# Mutating a minibinder against the nitrogen-regulatory protein PtsN

The target is the bacterial PTS IIA-like nitrogen-regulatory protein PtsN: MSILSLLSSDRVFNNLEGGSKKRTLEIISEHLAQSHSDLAEEAVFSGLINRERLGSTGIGDGVAIPHCRLPGLQEAVGVFVRLATPVDFDAIDNRPVDLMFFLLVPEDACDQHLATLGALAEAFSKEENRNKMRSAASDSELMQILESTFN

The starting binder has 82 residues: SEEERVAREARRIMAVLDKPEELHPGYEVFLKLIEAAQEVLNDPNLDRGLAGAARFMIRVGLMILQDIDPEAHERVMELINQ

Predicted starting complex, target first:
């Protein structure tokens, strides 16, 4: 499964004003519930928060990969977010986060989502990719950059 | 140096898993990430960019370990932070 298949134009956000870790998770959970009738906002938010409590998904260099398994979800869903103002995310390097890839997977998904996390790691590990993402002028341009990064 | 710290972390992770308990399919992904990071760190042309990429791979590998085996993750983190 390619990372691009997880995204759509309405799930790519350039310069989102998150305010905080918790508020950013709430905003994305609200958006997903509005666009996916099989997702309840509280279930999405609770899933993401519970995974964060195991340990922050802020993996450094301004990047986080919030993720969780969700009961009732039929297909994996991705959301890409670039924050206008980086937020505290309790990241492992203590730096604030401005680049996020949300990954929601069905509860009965096999280990395929783990391969997806690995592919995200490889892409985000390259400073060149992070710099391109930070240079986007619009949601549309950000989607174009993601298409070239994850192709 | 950062490169030496990252290399030490990778070696400590692999030492904890010298005798893996059970082959969860997620362990294969985790091990491949750590091994890829070690290969990058052993490159004779290692620079700051490559060390940064290796560090990122290790961090995601640890995140995956936390997903599949939180108890093993806790043990690894204790050893890395000694």
């Amino acid at each position: 499964m390619s990372i691009l298949s997880l995204l759509s134009s309405d799930r790519v956000f350039n310069n989102l004003e998150g305010g905080s870790k918790k508020r950013t998770l709430e905003i994305i959970s609200e958006h997903l519930a509005q666009s996916h009738s099989d997702l309840a906002e509280e279930a999405v938010f609770s899933g993401l928060i519970n995974r964060e409590r195991l340990g922050s998904t802020g993996i450094g260099d301004g990047v986080a990969i919030p993720h969780c398994r969700l009961p009732g979800l039929q297909e994996a869903v991705g959301v890409f977010v670039r924050l206008a103002t980086p937020v505290d995310f309790d990241a492992i390097d203590n730096r604030p986060v401005d680049l996020m890839f949300f990954l929601l997977v069905p509860e009965d998904a096999c280990d395929q989502h783990l391969a997806t996390l690995g592919a995200l790691a490889e892409a985000f590990s390259k400073e060149e990719n992070r710099n391109k993402m930070r240079s986007a002028a619009s949601d549309s341009e950000l989607m174009q950059i993601l298409e070239s990064t994850f192709n | 140096s950062e490169e030496e710290r990252v290399a030490r972390e990778a070696r400590r992770i692999m030492a904890v898993l010298d005798k893996p308990e059970e082959l969860h399919p997620g362990y294969e992904v985790f091990l491949k990430l750590i091994e890829a990071a070690q290969e990058v760190l052993n490159d004779p042309n290692l620079d700051r960019g490559l060390a940064g990429a290796a560090r990122f791979m290790i961090r995601v590998g640890l995140m995956i370990l936390q997903d599949i085996d939180p108890e093993a993750h806790e043990r690894v983190m204790e050893l890395i932070n000694q």

The site on PtsN is a hydrophobic patch formed by Ile59, Val63 and Ile65 and the helical residues Leu114, Leu117, Ala121 and Phe124. Around it lie the polar Arg51, Asp61, His67, Glu122 and Ser125. The binder lays helix 3 across this patch, with helix 2 alongside. Every structure and binding outcome here is computed, not measured.

Each mutant is compared with the parent sequence, meaning the best design up to that point.

## Helix 3 and its neighbor, helix 2

The first mutation is M57K, on helix 3, where the binder's Met57 has no steady contact with the target. With M57K, the predictions say, the binder may well bind more avidly, and the mutation is carried forward. Lys57 forms a salt bridge with target Glu122, so the gain probably comes from engaging a previously idle position.

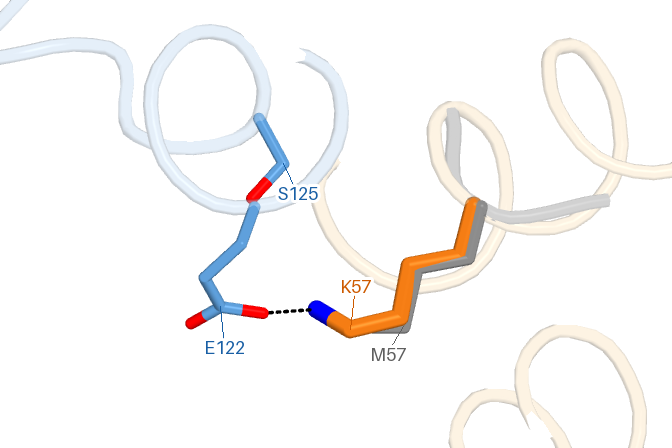
M57K, with the old side chain in gray, the new one in orange, and target Glu122 and Ser125 in blue. The close-ups each come from a single predicted structure, whose polar contacts are dashed; some don't hold up in repeat predictions, and the text doesn't count them.

L33I and R59M come together. Binder Leu33, on helix 2, rests against target Gly118, while Arg59, on helix 3, lies against target Ile59 and Ile92. As long as this pair is included, the binder is expected to underperform the parent sequence. Met59 keeps both isoleucine contacts, but Ile33 only grazes Gly118. Either looser packing by the β-branched isoleucine or the loss of arginine's charge could be responsible.

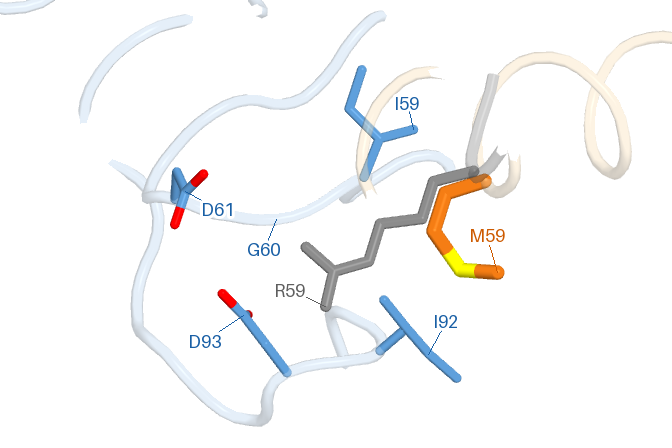
R59M beside target Ile59, Asp61, Ile92 and Asp93.

F56K replaces a binder ring that sits among target Ile59, Val63, Ala121, Phe124 and Ser125. The binder bearing F56K falls far below the parent sequence in the predictions. Lys56 makes a salt bridge to target Asp61, but binder Arg55 loses its own, and packing at binder Arg59 and Met63 thins. A charge seems a poor exchange for a ring in such greasy surroundings.

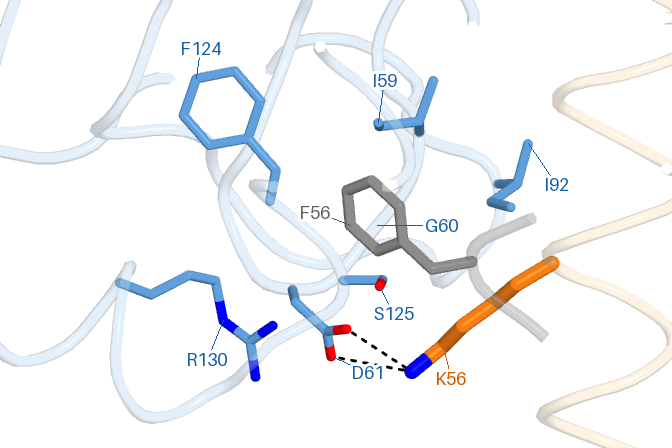
F56K among target Ile59, Asp61, Phe124 and Ser125.

A53S adds a hydroxyl to binder Ala53, a helix 3 residue that just brushes target Ser125. With A53S, the binder is predicted to bind much as before, and the mutation is not kept here. Ser53 hydrogen-bonds to Ser125, which may only repay the cost of taking both hydroxyls away from water.

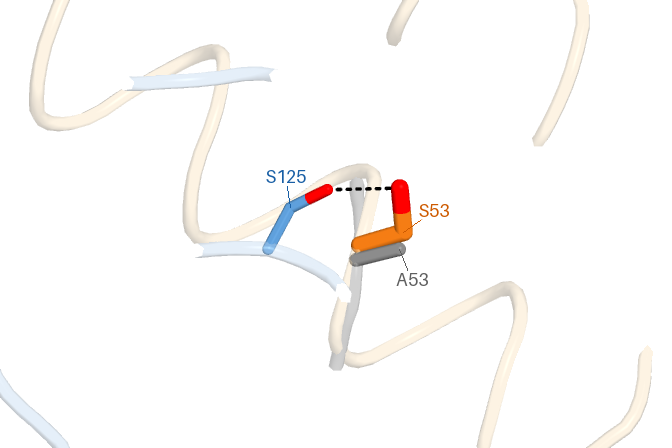
A53S next to target Ser125.

F56D puts a short acid in place of the binder ring that covers target Ile59, Val63 and Phe124. As long as F56D is included, the binder is expected to trail the parent sequence by a wide margin. No reliable bound arrangement emerges, so there are no new contacts to read. A carboxylate is plausibly unwelcome between hydrophobic side chains and target Asp61.

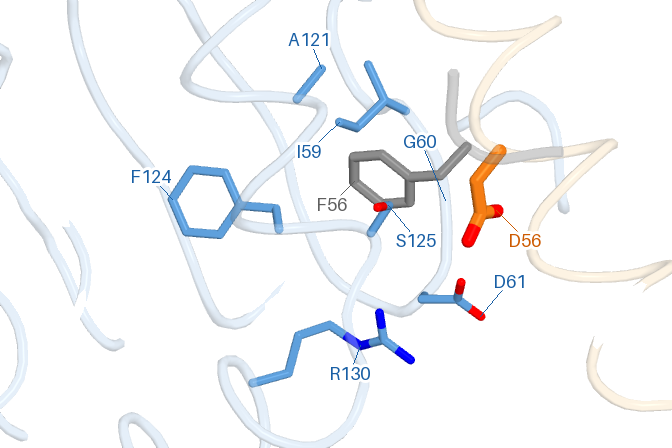
F56D with target Ile59, Asp61, Phe124 and Arg130.

The next mutant combines A53Y and R59Q. Binder Ala53 hardly reaches target Ser125, and Arg59 leans on target Ile59 and Ile92. The binder bearing both underperforms the parent sequence in the modelling. Tyr53 hydrogen-bonds to target Glu122 and lies against Ser125, but Gln59 retains only Ile92. Binder Phe56 also loses target Ala121, and binder Asp67 its packing against target His67. These losses may outweigh the new contacts, though neither mutation can be blamed alone.

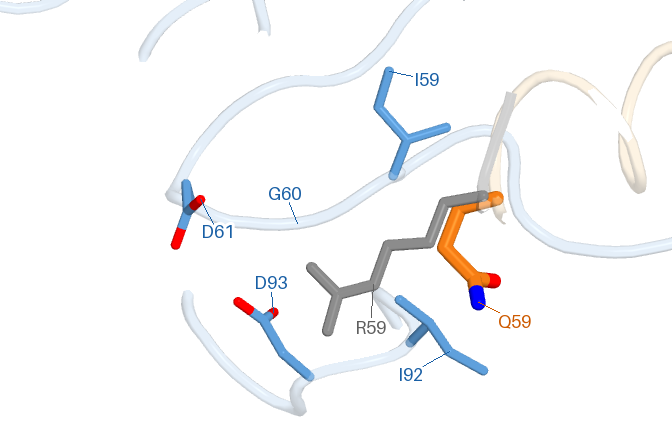
R59Q near target Ile59, Ile92 and Asp93.

F56Y adds a hydroxyl to the binder ring that contacts target Ile59, Val63, Ala121, Phe124 and Ser125. With F56Y, the binder is predicted to bind less avidly. Tyr56 keeps most of those neighbors but trades Val63 for target Gly60 and Asp61. The polar tip may steer the ring toward that loop and away from the hydrophobic floor.

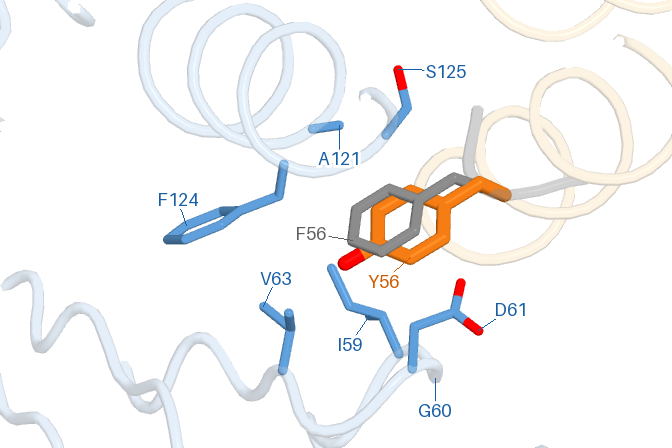
F56Y among target Ile59, Gly60, Asp61, Val63 and Phe124.

One helical turn along, V60F enlarges binder Val60, whose steady partner in the parent sequence is target Ala121. As long as V60F is included, the binder is expected to outbind the parent sequence, so it joins M57K. Phe60 reaches target Ile59, Ile65, Leu117 and Leu120 as well as Ala121. It apparently fills hydrophobic space that valine leaves empty, enough to offset a few lost contacts, including the salt bridge from binder Arg55 to target Asp61.

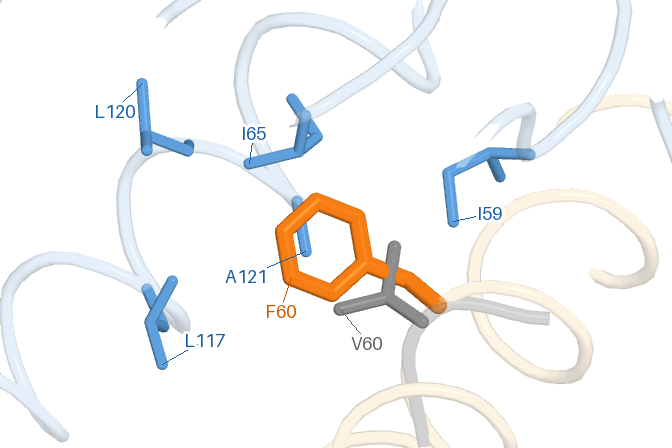
V60F with target Ile59, Ile65, Leu117, Leu120 and Ala121.

## The outer scaffold and the face of helix 3

H73Y alters binder His73 on helix 4, which has no lasting target contact. The binder bearing H73Y performs like the parent sequence in the predictions, and the mutation is left behind. Tyr73 finds no partner on the target either, which likely explains the tie.

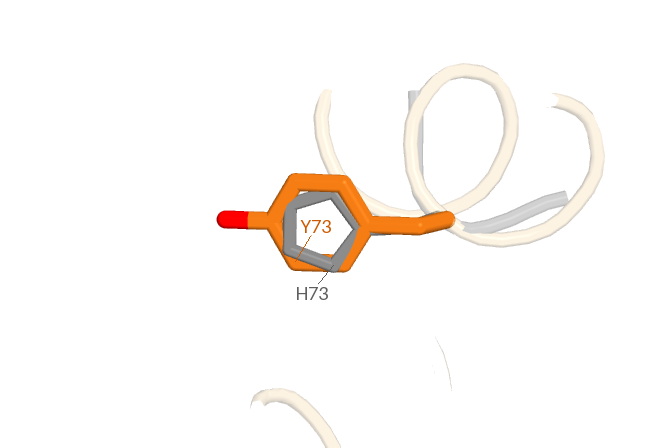
H73Y, with no target residue near enough to draw.

F56Q and R59M change helix 3 together. Binder Phe56 now touches target Ile59, Val63, Phe124 and Ser125, and Arg59 touches target Ile59 and Ile92. With this pair, the binder is predicted to bind far less avidly. Gln56 merely skims its surroundings, while Met59 holds both isoleucines. Binder Leu33, Ala53 and Lys57 also lose packing on the target helix. Other results at position 56 make the missing ring the main suspect, but R59M may contribute.

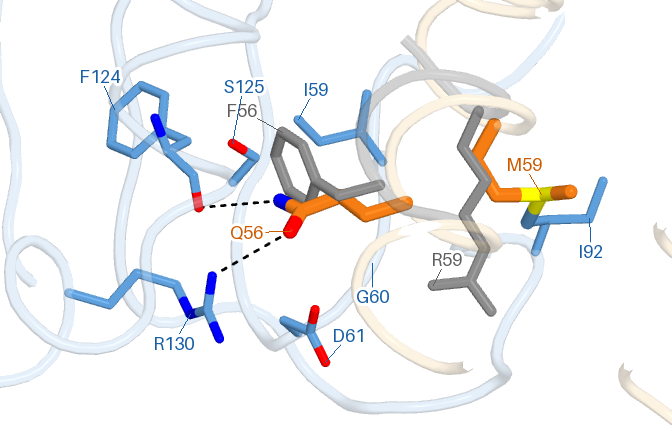
F56Q and R59M with target Ile59, Asp61, Ile92, Phe124 and Ser125.

K57N shortens the binder lysine that pairs with target Glu122 and rests on Ser125. As long as K57N is included, the binder is expected to fall far short of the parent sequence. Asn57 makes only glancing contact with target Ala121 and Ser125, and binder Leu33 loses Ala121. Asparagine seems to supply neither a salt bridge nor useful packing, and it is generally a poor helix former.

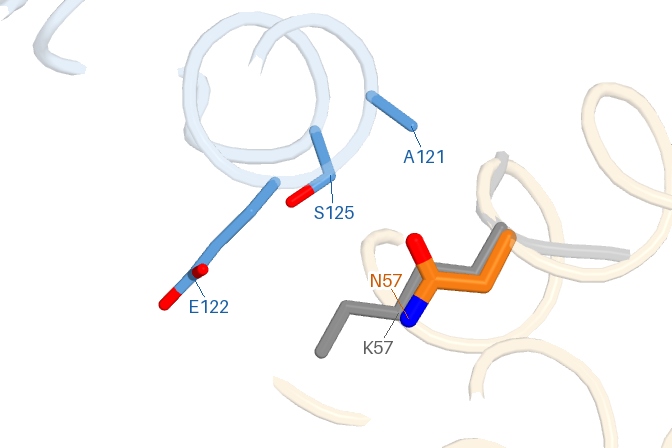
K57N beside target Ala121, Glu122 and Ser125.

K57D and F60V reverse the binder charge facing target Glu122 and remove the ring lying against target Ile59, Ile65, Leu117, Leu120 and Ala121. The binder bearing both does far worse than the parent sequence in the modelling, and its placement on the target is uncertain. Valine undoes an earlier gain, yet the earlier Lys57/Val60 design does have a defined interface. That suggests additional harm from Asp57, perhaps through repulsion of Glu122.

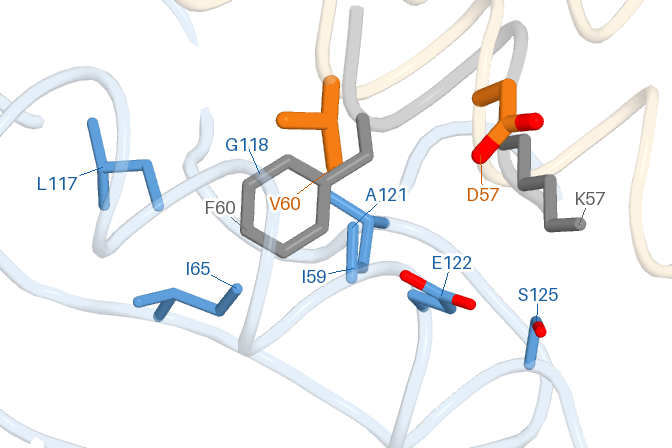
K57D and F60V with target Ile59, Ile65, Leu117, Ala121 and Glu122.

D18T changes binder Asp18, a loop residue without a steady target partner. With D18T, the binder may well bind just as before, going by the prediction, and the parent sequence stays. Thr18 also stays off the target, so presumably little changes at the interface.

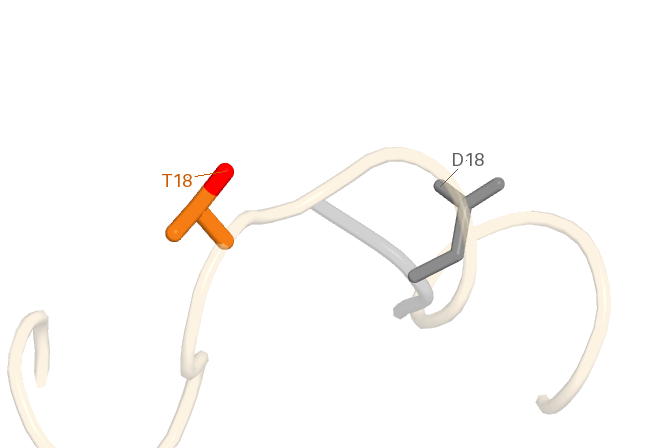
D18T, with the old binder laid onto the new pose and no target residue close enough to draw.

I13A arrives together with A53S. Binder Ile13, on helix 1, makes no stable target contact, and Ala53 now sits against target Ser125. As long as both are included, the binder is expected to outbind the parent sequence, and both are carried forward. Ala13 remains off the interface, Ser53 still rests on Ser125, and binder Lys57 switches from packing against Ser125 to hydrogen-bonding with it. These small shifts do not clearly explain the gain. A53S alone is neutral in an earlier parent sequence, but that one lacks Phe60, so neither mutation can take the credit.

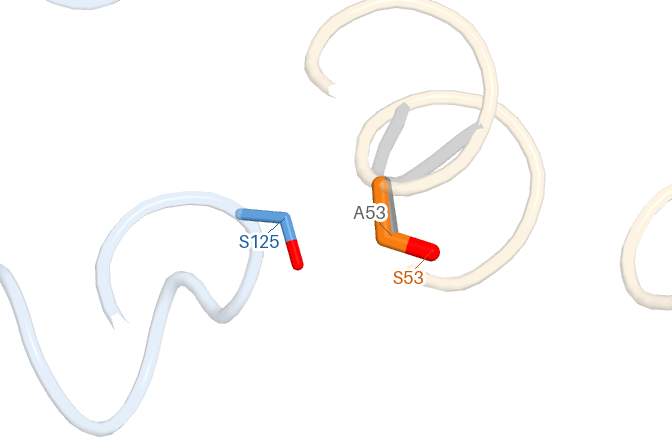
A53S and target Ser125.

## The start of helix 2

H24Q and P25A alter the point where a binder loop enters helix 2. His24 lightly brushes target Arg69, Asp111 and Leu114, while Pro25 sits against Asp111 and Leu114. The binder bearing this pair is predicted to underperform the parent sequence by a large margin. Gln24 has no steady contact and Ala25 scarcely reaches proline's partners, so this edge of the interface appears to loosen.

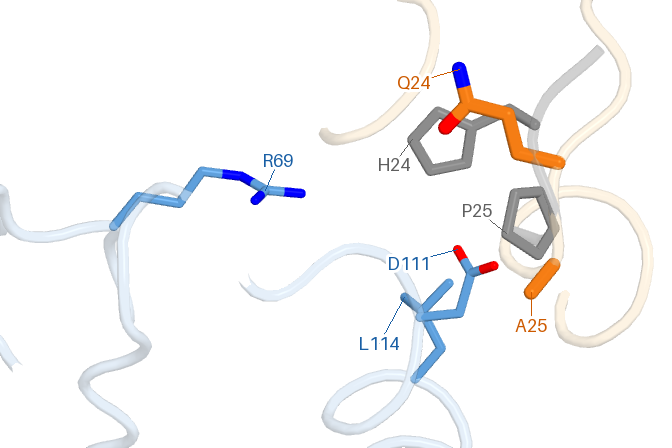
H24Q and P25A near target Arg69, Asp111 and Leu114.

P25A alone removes the same proline from target Asp111 and Leu114 while keeping binder His24. With P25A, the binder is predicted to bind less avidly. Ala25 again only grazes both residues. Proline's ring probably supplies packing and may also steady the start of the helix. The drop is smaller than for the double mutant, which suggests that His24 matters despite its light contacts, at least once the proline is gone.

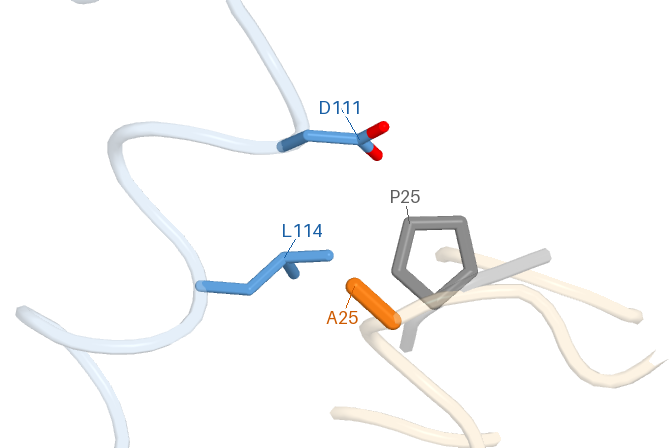
P25A next to target Asp111 and Leu114.

## Helix 3 opposite target Glu122 to Ser125

F56V keeps binder position 56 hydrophobic but removes the ring touching target Ile59, Val63, Phe124 and Ser125. As long as F56V is included, the binder is expected to lag far behind the parent sequence. Val56 reaches only Ser125, and binder Pro25 and Leu33 lose target Leu114 and Ala121, respectively. Hydrophobicity without reach is apparently not enough.

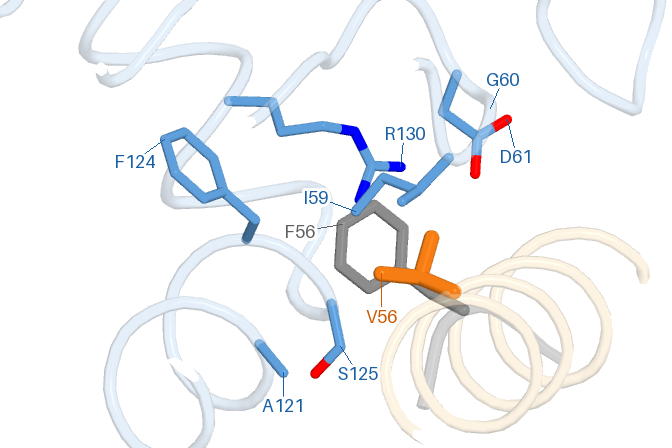
F56V among target Ile59, Ala121, Phe124 and Ser125.

K57L removes the binder amine that forms a salt bridge with target Glu122 and a hydrogen bond with Ser125. The binder bearing K57L performs like the parent sequence in the predictions, so lysine stays. Leu57 nestles against target Ala121 and Ser125, and binder Ser53 gains a hydrogen bond to the Ser125 backbone. These contacts seem able to stand in for the salt bridge.

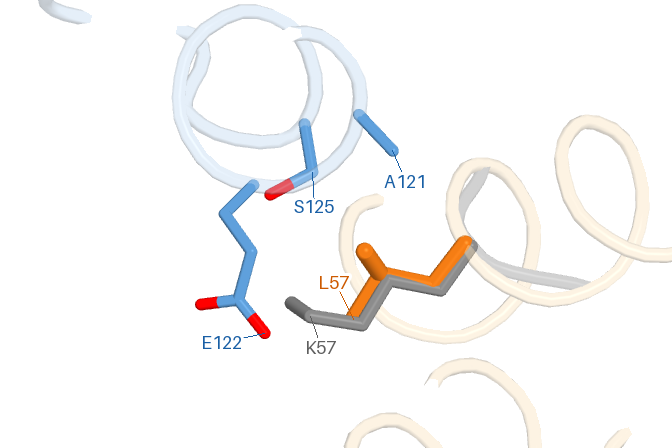
K57L beside target Ala121, Glu122 and Ser125.

K57R puts a bulkier cation in place of the binder lysine that engages target Glu122 and Ser125. With K57R, the binder is predicted to bind less avidly. Arg57 keeps the salt bridge and hydrogen bond and adds packing against Ser125, so its own contacts do not explain the decline. Binder Pro25 does lose target Leu114, which may reflect a small shift of the whole binder.

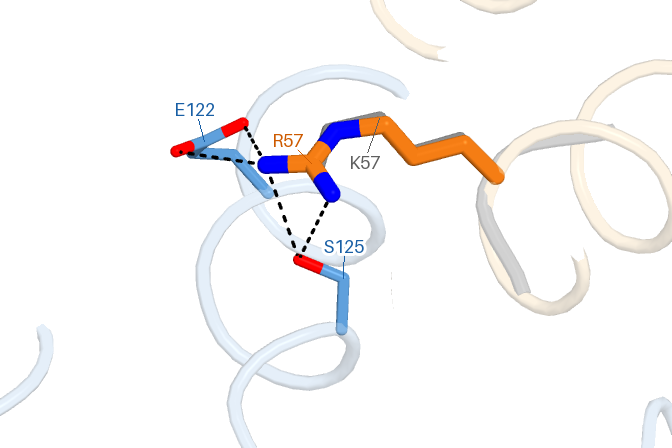
K57R with target Glu122 and Ser125.

## The whole interface

The best design carries I13A, A53S, M57K and V60F. It is predicted to bind far better than the starting binder, and its interface is modelled with confidence.

Its sequence is: SEEERVAREARRAMAVLDKPEELHPGYEVFLKLIEAAQEVLNDPNLDRGLAGSARFKIRFGLMILQDIDPEAHERVMELINQ

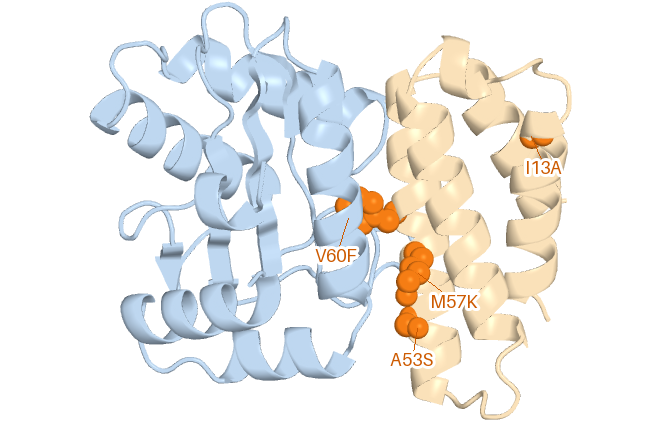
The final complex, with the target in pale blue, the binder in pale orange, and side chains that differ from the start as orange spheres.

The predictions favor an aromatic center on binder helix 3: Phe56 against target Ile59, Val63 and Phe124, and Phe60 against target Ile65, Leu117, Leu120 and Ala121. Binder Met63, Ile64 and Gln66 extend that surface, and Asp67 pairs with target Arg51 and His67, although none of these is tested by mutation.

At the rim, they favor lysine at binder position 57, facing target Glu122, with leucine doing about as well through packing. Position 53 accommodates a small alanine or serine. Pro25 and probably His24 are worth keeping near target Asp111 and Leu114. So are binder Leu33 and Arg59, the latter forming a salt bridge with target Asp93 in the final model, though the evidence for both comes only from double mutants.

The predictions disfavor every tested replacement of binder Phe56, with charged or smaller residues faring worst and even tyrosine losing ground. They also disfavor asparagine, aspartate and arginine at position 57. Above all, they argue against giving up packing in the hydrophobic center to gain a polar contact at its edge.